Client: The target is a bacterial pirin-related protein: MSLVLRPAAARGHANHGWLDSRHTFSFADYFDPAQMGFRALRVINDDIVRPGTGFGMHGHRDMEIVSYVVAGELTHTDTTGSTGVLRRGDVQYMNAGTGIRHSEVNASVSEDVRLLQIWILPPRPGLPPSYRQETVSDADKHNGLALIAGPEGSGAALVTYRDVRVYAALLEAGRALTHPLNPGRGVWIQVVDGHLAVNGVALESGDGAAIESEETIRITAPDRAEFLLFDLD
The starting design is an 83-residue minibinder: MKKYKLLFPNGEILSFDKEDFEKFKEFMKKNVFDLDDVIVTEDDEIIFKQGDEEQTLKSNSPTAYILMSVAGEYAYEYGVKFE

Modelled complex:
């Protein structure tokens, strides 16, 4: 079996009132030694943050962090002097490197924010800290794989140190995509919303799937779907 | 050997002997914004001091979530297992 399903229902679940989080891999007090990550992909948290709440100033080191906003808005401030608001279609990349502190708050008075927060292990410690954000429109993702983050030279607007390529897609019902899997690499597919079939295996909202040792990954959408695809070294 | 315990909301526990606790305390103070101290109660429970407030991981607050996240990273980095 070349595809390993990570069921949405098996994810860790933390509901703190202000934060409702689903953990695809071990995180905080959710620990499963069989679910520590997939290659350099260490964390996928699907977070709902209530209005007027958020993550107060805290620090990271030696991690590449991608935030993909699904709905609502999130305000970022960090110790490099960067500040920004992310809404649906906005993607943030932060390389913590030698150290960065940041806050992430939902400044809305009435609307939740939903985002996927993604941690990727860097190729080495001690990289210089950096922050960027970009908008990837629904049109860019429509019935195609939009490259949102990748290494220098990949064409991605968000440049990673790790040899990883992060794609986002919005597939209409009945549409299909293919993605080649080069030897030695692995793919993680994360369903944000809707349903997919990946090489004939059904995936539901919140499901993940690890794929190795295939030549081609075929993705179909029995109904509308939003998903991320991570192509990892 | 005396064990100090960090209690998580889901009922899981990280346990430390005195030497491991001092390493954990140092790690937490380095990585958590405005953390003044990490102390042990009479019942050998680990709690956190930020300003005039004492925090546990059982409180339903953003501060507790940050503390919980950083404590989890310590456990992963140093191979400390939940009980």
């Amino acid at each position: 079996m070349s595809l390993v399903l990570r069921p949405a229902a098996a994810r860790g679940h933390a509901n703190h009132g202000w934060l409702d989080s689903r953990h695809t891999f071990s995180f905080a007090d959710y620990f499963d030694p069989a679910q520590m990550g997939f290659r350099a992909l260490r964390v996928i948290n699907d977070d709902i943050v209530r209005p007027g709440t958020g993550f107060g100033m805290h620090g990271h080191r030696d991690m590449e962090i991608v935030s993909y906003v699904v709905a609502g808005e999130l305000t970022h401030t960090d110790t490099t002097g960067s500040t920004g608001v992310l809404r649906r279609g906005d993607v943030q990349y932060m390389n913590a490197g030698t150290g960065i502190r940041h806050s992430e708050v939902n400044a809305s008075v009435s609307e939740d924010v939903r985002l996927l927060q993604i941690w990727i292990l860097p190729p080495r410690p001690g990289l210089p800290p950096s922050y960027r954000q970009e908008t990837v429109s629904d049109a860019d993702k429509h019935n195609g794989l939009a490259l949102i983050a990748g290494p220098e030279g990949s064409g991605a607007a968000l440049v990673t140190y790790r040899d990883v390529r992060v794609y986002a897609a919005l597939l209409e019902a009945g549409r299909a995509l293919t993605h080649p899997l080069n030897p030695g690499r692995g793919v993680w597919i994360q369903v944000v919303d809707g349903h997919l079939a990946v090489n004939g295996v059904a995936l539901e909202s919140g499901d993940g799937a690890a794929i190795e040792s295939e030549e081609t990954i075929r993705i179909t959408a029995p109904d509308r779907a939003e998903f991320l695809l991570f192509d990892l070294d | 050997m005396k064990k100090y315990k960090l209690l998580f909301p889901n009922g899981e526990i990280l346990s430390f002997d005195k030497e491991d606790f001092e390493k954990f305390k140092e790690f937490m103070k380095k990585n958590v914004f405005d953390l003044d101290d990490v102390i042990v109660t009479e019942d050998d429970e680990i709690i956190f001091k930020q300003g005039d407030e004492e925090q546990t991981l059982k409180s339903n607050s953003p501060t507790a979530y940050i503390l919980m996240s950083v404590a989890g990273e310590y456990a992963y980095e140093y191979g400390v297992k939940f009980e």
What does the site look like?

Consultant: The target's strands supply aromatic residues such as F55, H58 and H60, along with R101. Its loops add H16, R61 and a stretch including F27, A28, D29, F31 and M36. The starting design has no reliable placement on the target. All structures and binding effects here are computed predictions, not experimental findings.

Client: The first round mutates the binder from L to K at position 7 in strand 1, E to N at position 12 in strand 2, and K to L at position 29 in helix 1. What happens?

Consultant: The predicted effect is strongly positive, and this becomes the template, the design that subsequent mutations build on. The binder now has a defined pose, with its N12 hydrogen bonding to the backbone of target D29. Its K7 and L29 make no consistent target contact, and this round alone cannot divide the credit.

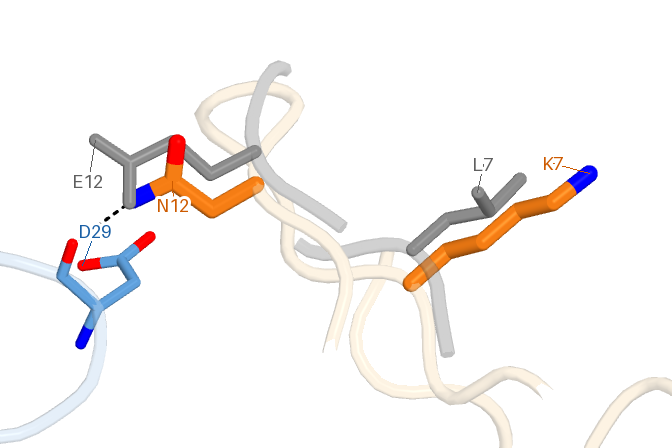
E to N at position 12 and L to K at position 7 are shown with target D29, old side chains in gray, new ones in orange and target residues in blue. In every panel, a dashed line is a polar contact in that particular model; only those that persist from model to model count as bonds in the text.

Client: What about reverting N to E at position 12 alone?

Consultant: That variant is predicted to bind more weakly, so N12 stays. The hydrogen bond to target D29 disappears. A neutral amide probably suits this spot better than a carboxylate, which the aspartate could repel.

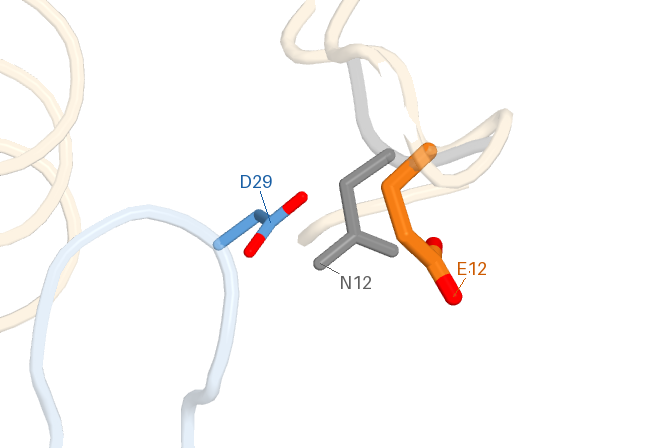
N to E at position 12 is shown with target D29.

Client: And N to K at position 10, in a loop, with M to Y at position 68, in helix 2?

Consultant: The predicted effect is negative, and neither is kept. Binder K10 still touches target D29, but trades the asparagine's hydrogen bonds there for one to the backbone of target H13. Binder M68 rests against target H16, A28 and D29, whereas the bulkier tyrosine only grazes A28. Either loss could be responsible.

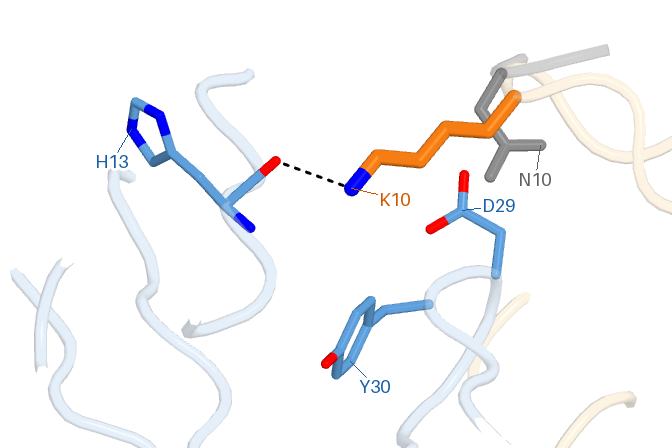
N to K at position 10 appears with target H13, D29 and Y30.

Client: How about P to K at position 62 and I to S at position 66, both in helix 2?

Consultant: The pair is predicted to bind far more weakly and is dropped. In the template, P62 lies against target W18 and I66 against target H58, while the variant cannot be placed reliably. Polar side chains may remove useful nonpolar contact with those rings, though the two effects cannot be separated.

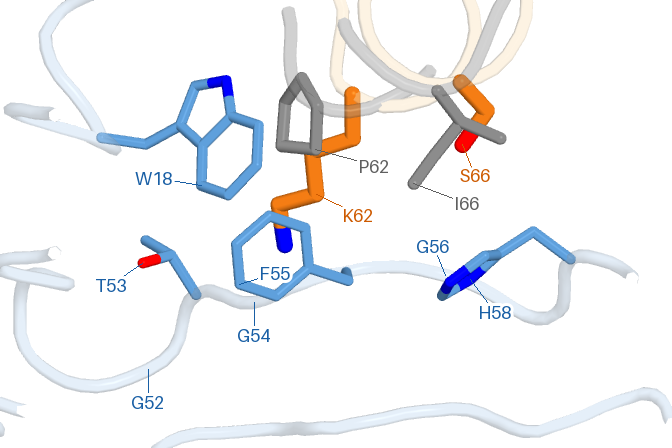
P to K at position 62 and I to S at position 66 appear with target W18, F55 and H58.

Client: What comes of P to V at position 62 with F to K at position 82, in a loop?

Consultant: The predicted effect is negative, so the template stands. Binder V62 keeps target W18 and adds F55 and H58, while binder K82 keeps target F31 but loses D29. Other contacts rearrange, and binder N12 loses its hydrogen bond to D29. The losses around that aspartate may outweigh the gains.

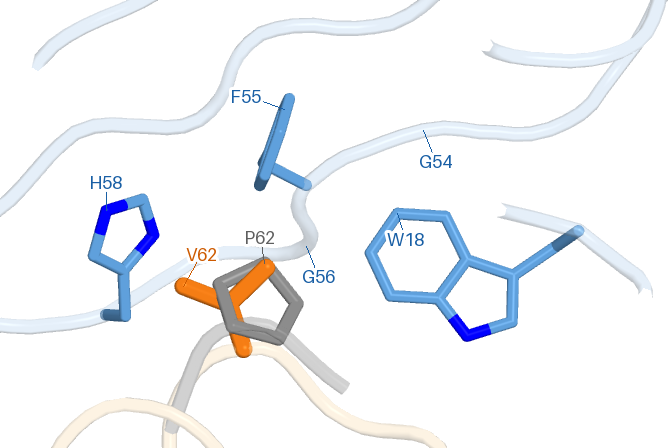
P to V at position 62 is shown with target W18, F55 and H58, the old binder overlaid on the new pose.

Client: And G to S at position 72, in helix 2?

Consultant: Predicted binding is essentially unchanged, and the glycine stays. It only brushes target A28, whereas serine sits against that residue and hydrogen bonds to its backbone. However, binder Y76 loses its contacts with target F27, and binder F82 leaves target D29, which plausibly cancels the gain.

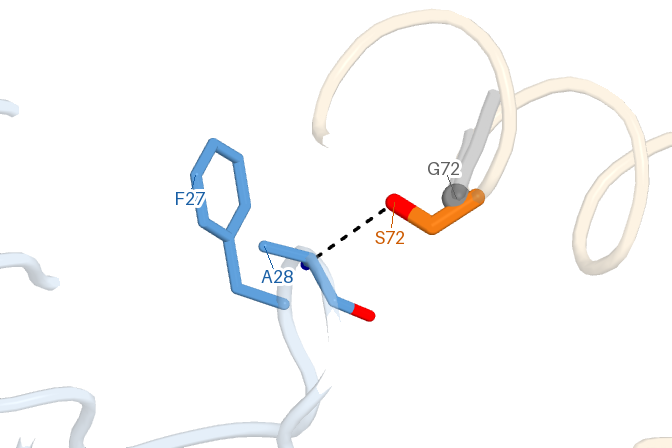
G to S at position 72 appears with target F27 and A28.

Client: What does P to E at position 62 do by itself?

Consultant: The predicted effect is about neutral, so the template keeps proline. Glutamate retains target W18 and adds T53 and G54, while binder F82 loses target D29. Position 62 can evidently accommodate at least one kind of charged side chain.

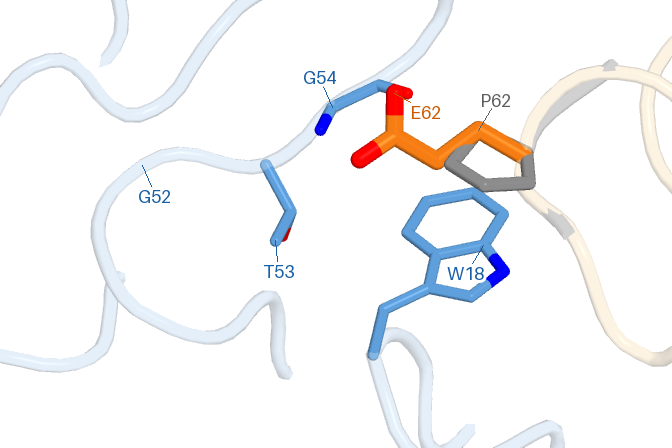
P to E at position 62 is shown with target W18, G52, T53 and G54.

Client: Now take F to I at position 8, in strand 1, with I to L at position 66 and E to L at position 73, in helix 2.

Consultant: The predicted effect is strongly negative, and none carries forward. In the template, F8 contacts target D29, I66 contacts target H58, and E73 forms a salt bridge with target R42 while lying against W119. The variant has no dependable pose. Leucine cannot form that bridge, but the altered shapes at positions 8 and 66 could matter as much.

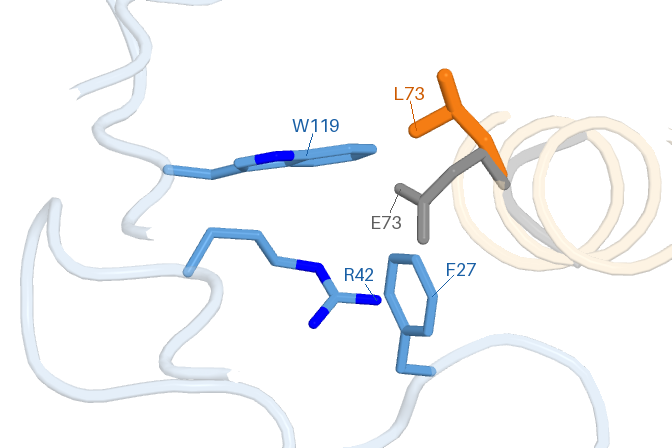
E to L at position 73 appears with target F27, R42 and W119, the variant overlaid on the earlier design's pose.

Client: How about V to L at position 32, in a loop?

Consultant: It is predicted to bind about equally well, and valine remains. Neither side chain holds a steady contact with the target, so the extra carbon probably has little to act on.

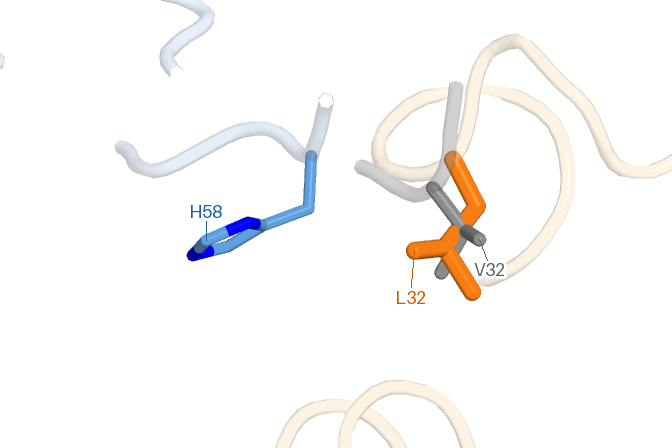
V to L at position 32 is shown with target H58.

Client: And F to H at position 8 with Y to V at position 65, in helix 2?

Consultant: This variant is predicted to bind more weakly and is set aside. Binder Y65 reaches target H16, W18, L19, F27 and F55, all lost with the short valine. Binder H8 only skims target A28 and D29, and binder N10 loses its backbone hydrogen bond to D29. Both mutations thin the interface, so either may contribute.

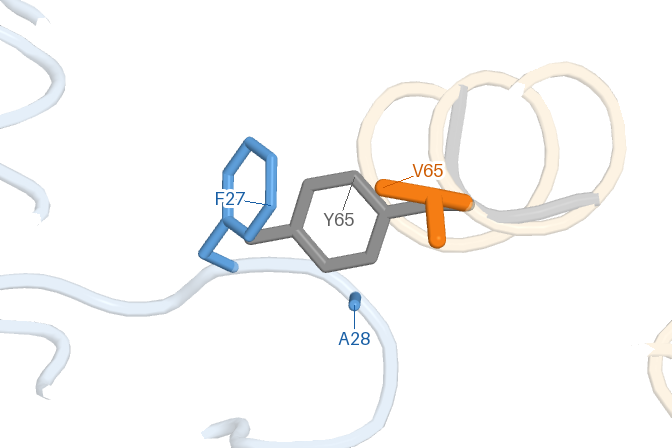
Y to V at position 65 appears with target F27 and A28, the old binder overlaid on the new pose.

Client: What about M to S at position 68?

Consultant: The predicted effect is negative, so methionine stays. It spans target H16, A28 and D29, while serine reaches only A28. Binder Y76 also loses its hydrogen bond to the A28 backbone. A long, flexible, nonpolar side chain seems to fit here, consistent with the poor contact made by the rigid tyrosine earlier.

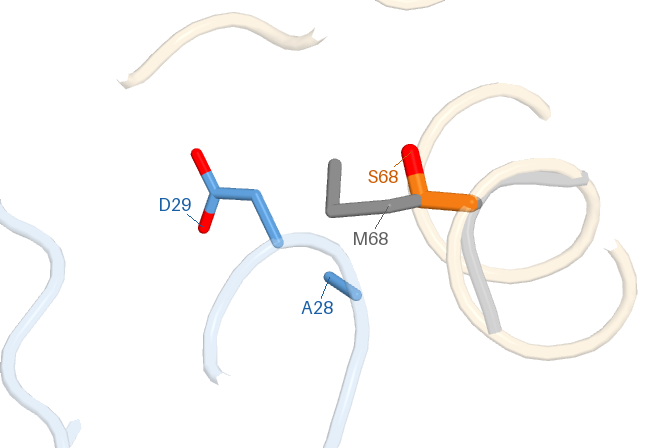
M to S at position 68 is shown with target A28 and D29, the old binder overlaid on the new pose.

Client: What follows from K to D at position 30, in helix 1?

Consultant: It is predicted to bind more tightly and becomes the template. Binder K30 only grazes target R61, whereas D30 makes a backbone hydrogen bond to target R101. A negative charge may be more comfortable near these arginines. The gain comes despite losing the salt bridge from binder E73 to target R42, the hydrogen bond from binder Y76 to target F27, and binder F82's contact with target D29.

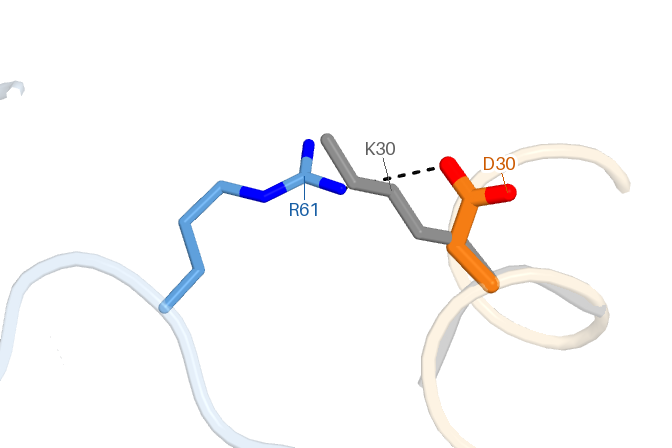
K to D at position 30 appears with target R61.

Client: Consider P to A at position 62, S to L at position 69 and Y to I at position 76, all in helix 2.

Consultant: Together their predicted effect is negative, and the template is unchanged. Positions 62 and 69 keep their contacts with target W18 and F27 respectively. Binder Y76 lies against target S26, F27, F31 and M36 and hydrogen bonds to the backbones of A28 and Y30, while isoleucine meets only target M36 and R42. Losing the ring and hydroxyl is a likely cause, though it is not isolated.

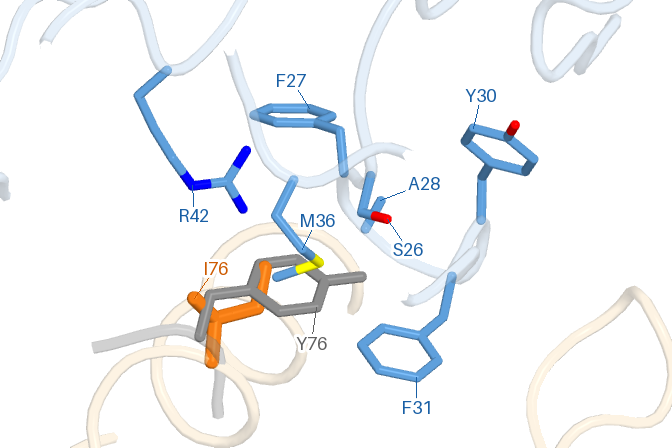
Y to I at position 76 is shown with target F27, A28, Y30, F31, M36 and R42.

Client: And N to W at position 60, in a loop, with M to V at position 68?

Consultant: That design is predicted to bind much more weakly, so both are dropped. Binder N60 rests on target H16 and hydrogen bonds to it, with a backbone hydrogen bond to target W18 as well. Tryptophan hardly touches either. Binder V68 keeps the contacts with target A28 and D29, which points toward position 60 without proving it. New contacts from binder F33 to target H58 and binder Y76 to target F27 do not compensate.

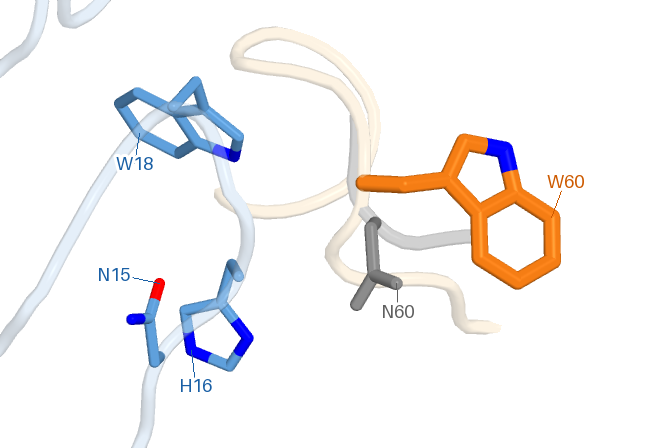
N to W at position 60 appears with target N15, H16 and W18.

Client: What about D to K at position 30 with Y to R at position 65?

Consultant: The predicted effect is positive, making this the template. The backbone hydrogen bond at position 30 moves from target R101 to R61. Binder R65 lies against target F27 and A28, giving up the tyrosine's wider contacts. With K30 restored, only R65 distinguishes this design from the first round's template, so it earns the credit for the gain over that one. The contacts alone do not explain why, although a long, positive side chain may suit the neighborhood of target D29.

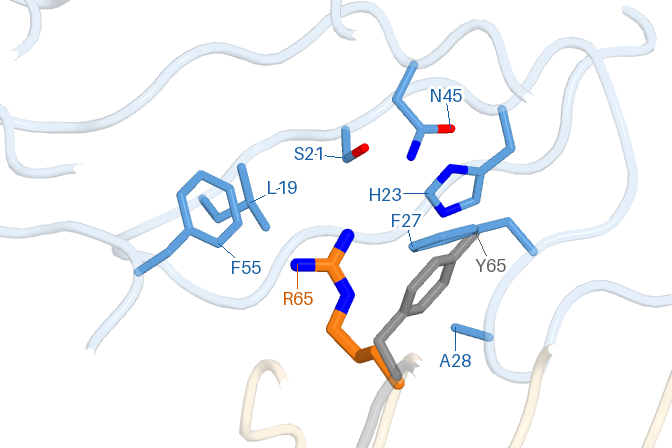
Y to R at position 65 is shown with target L19, F27, A28 and F55, the old binder overlaid on the new pose.

Client: And F to H at position 8 on its own?

Consultant: The predicted effect is strongly negative, so phenylalanine stays. It presses against target D29, while histidine makes only glancing contact with A28 and D29. Binder N10 also loses its contact and hydrogen bond with D29, and regaining the salt bridge from binder E73 to target R42 does not make up for it. The larger, nonpolar ring may help hold N10 in place.

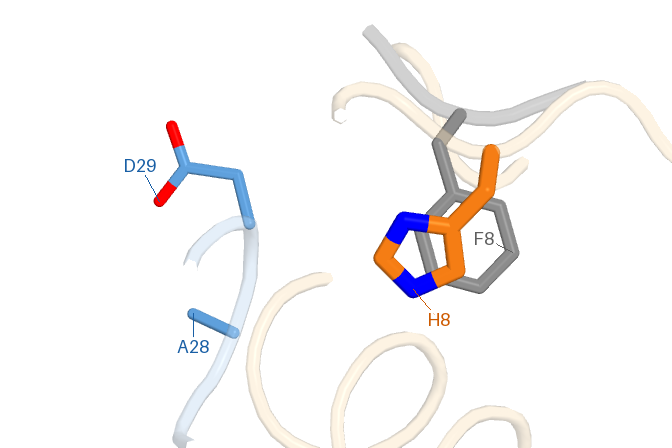
F to H at position 8 appears with target A28 and D29.

Client: Which design comes out best overall?

Consultant: The template carrying R65, which is predicted to bind far more tightly than the start: MKKYKLKFPNGNILSFDKEDFEKFKEFMLKNVFDLDDVIVTEDDEIIFKQGDEEQTLKSNSPTARILMSVAGEYAYEYGVKFE
It retains L to K at position 7, E to N at position 12, K to L at position 29 and Y to R at position 65, and its interface is modelled with confidence.

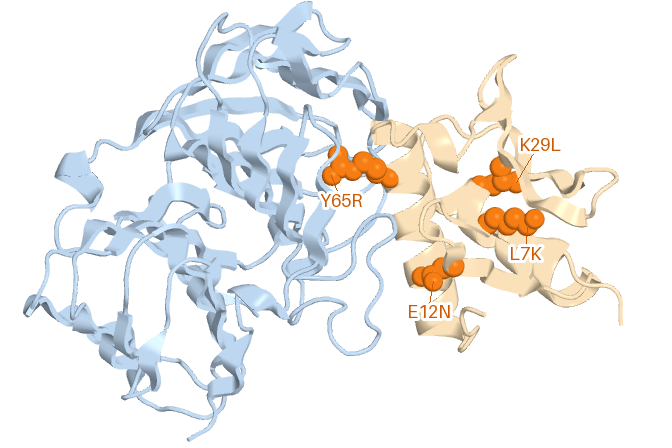
The whole final complex shows the target in pale blue and the binder in pale orange, with side chains that differ from the start as orange spheres.

Client: So what does this target want from a binder?

Consultant: The predictions favor close contact with the target loop around A28 and D29. The clearest preferences on the binder are a nonpolar ring at position 8, a neutral amide at 12, arginine at 65 and a long, flexible side chain at 68. Combined mutations suggest, less firmly, keeping the hydrogen-bonding N10 and N60, the nonpolar I66 and the aromatic Y76 and F82. Binder S69 hydrogen bonds to the backbone of target A28. The target's arginines also take part: R61 has backbone hydrogen bonds with binder L29 and K30, and R101 contacts binder F33 and forms a salt bridge with binder D34, though those last two positions are untested.

The predictions argue against histidine at position 8, an acid at 12 and serine at 68, and more tentatively against great bulk at 60 or a short side chain at 65. They favor preserving the contacts around target D29, since an extra contact elsewhere does not guarantee tighter predicted binding.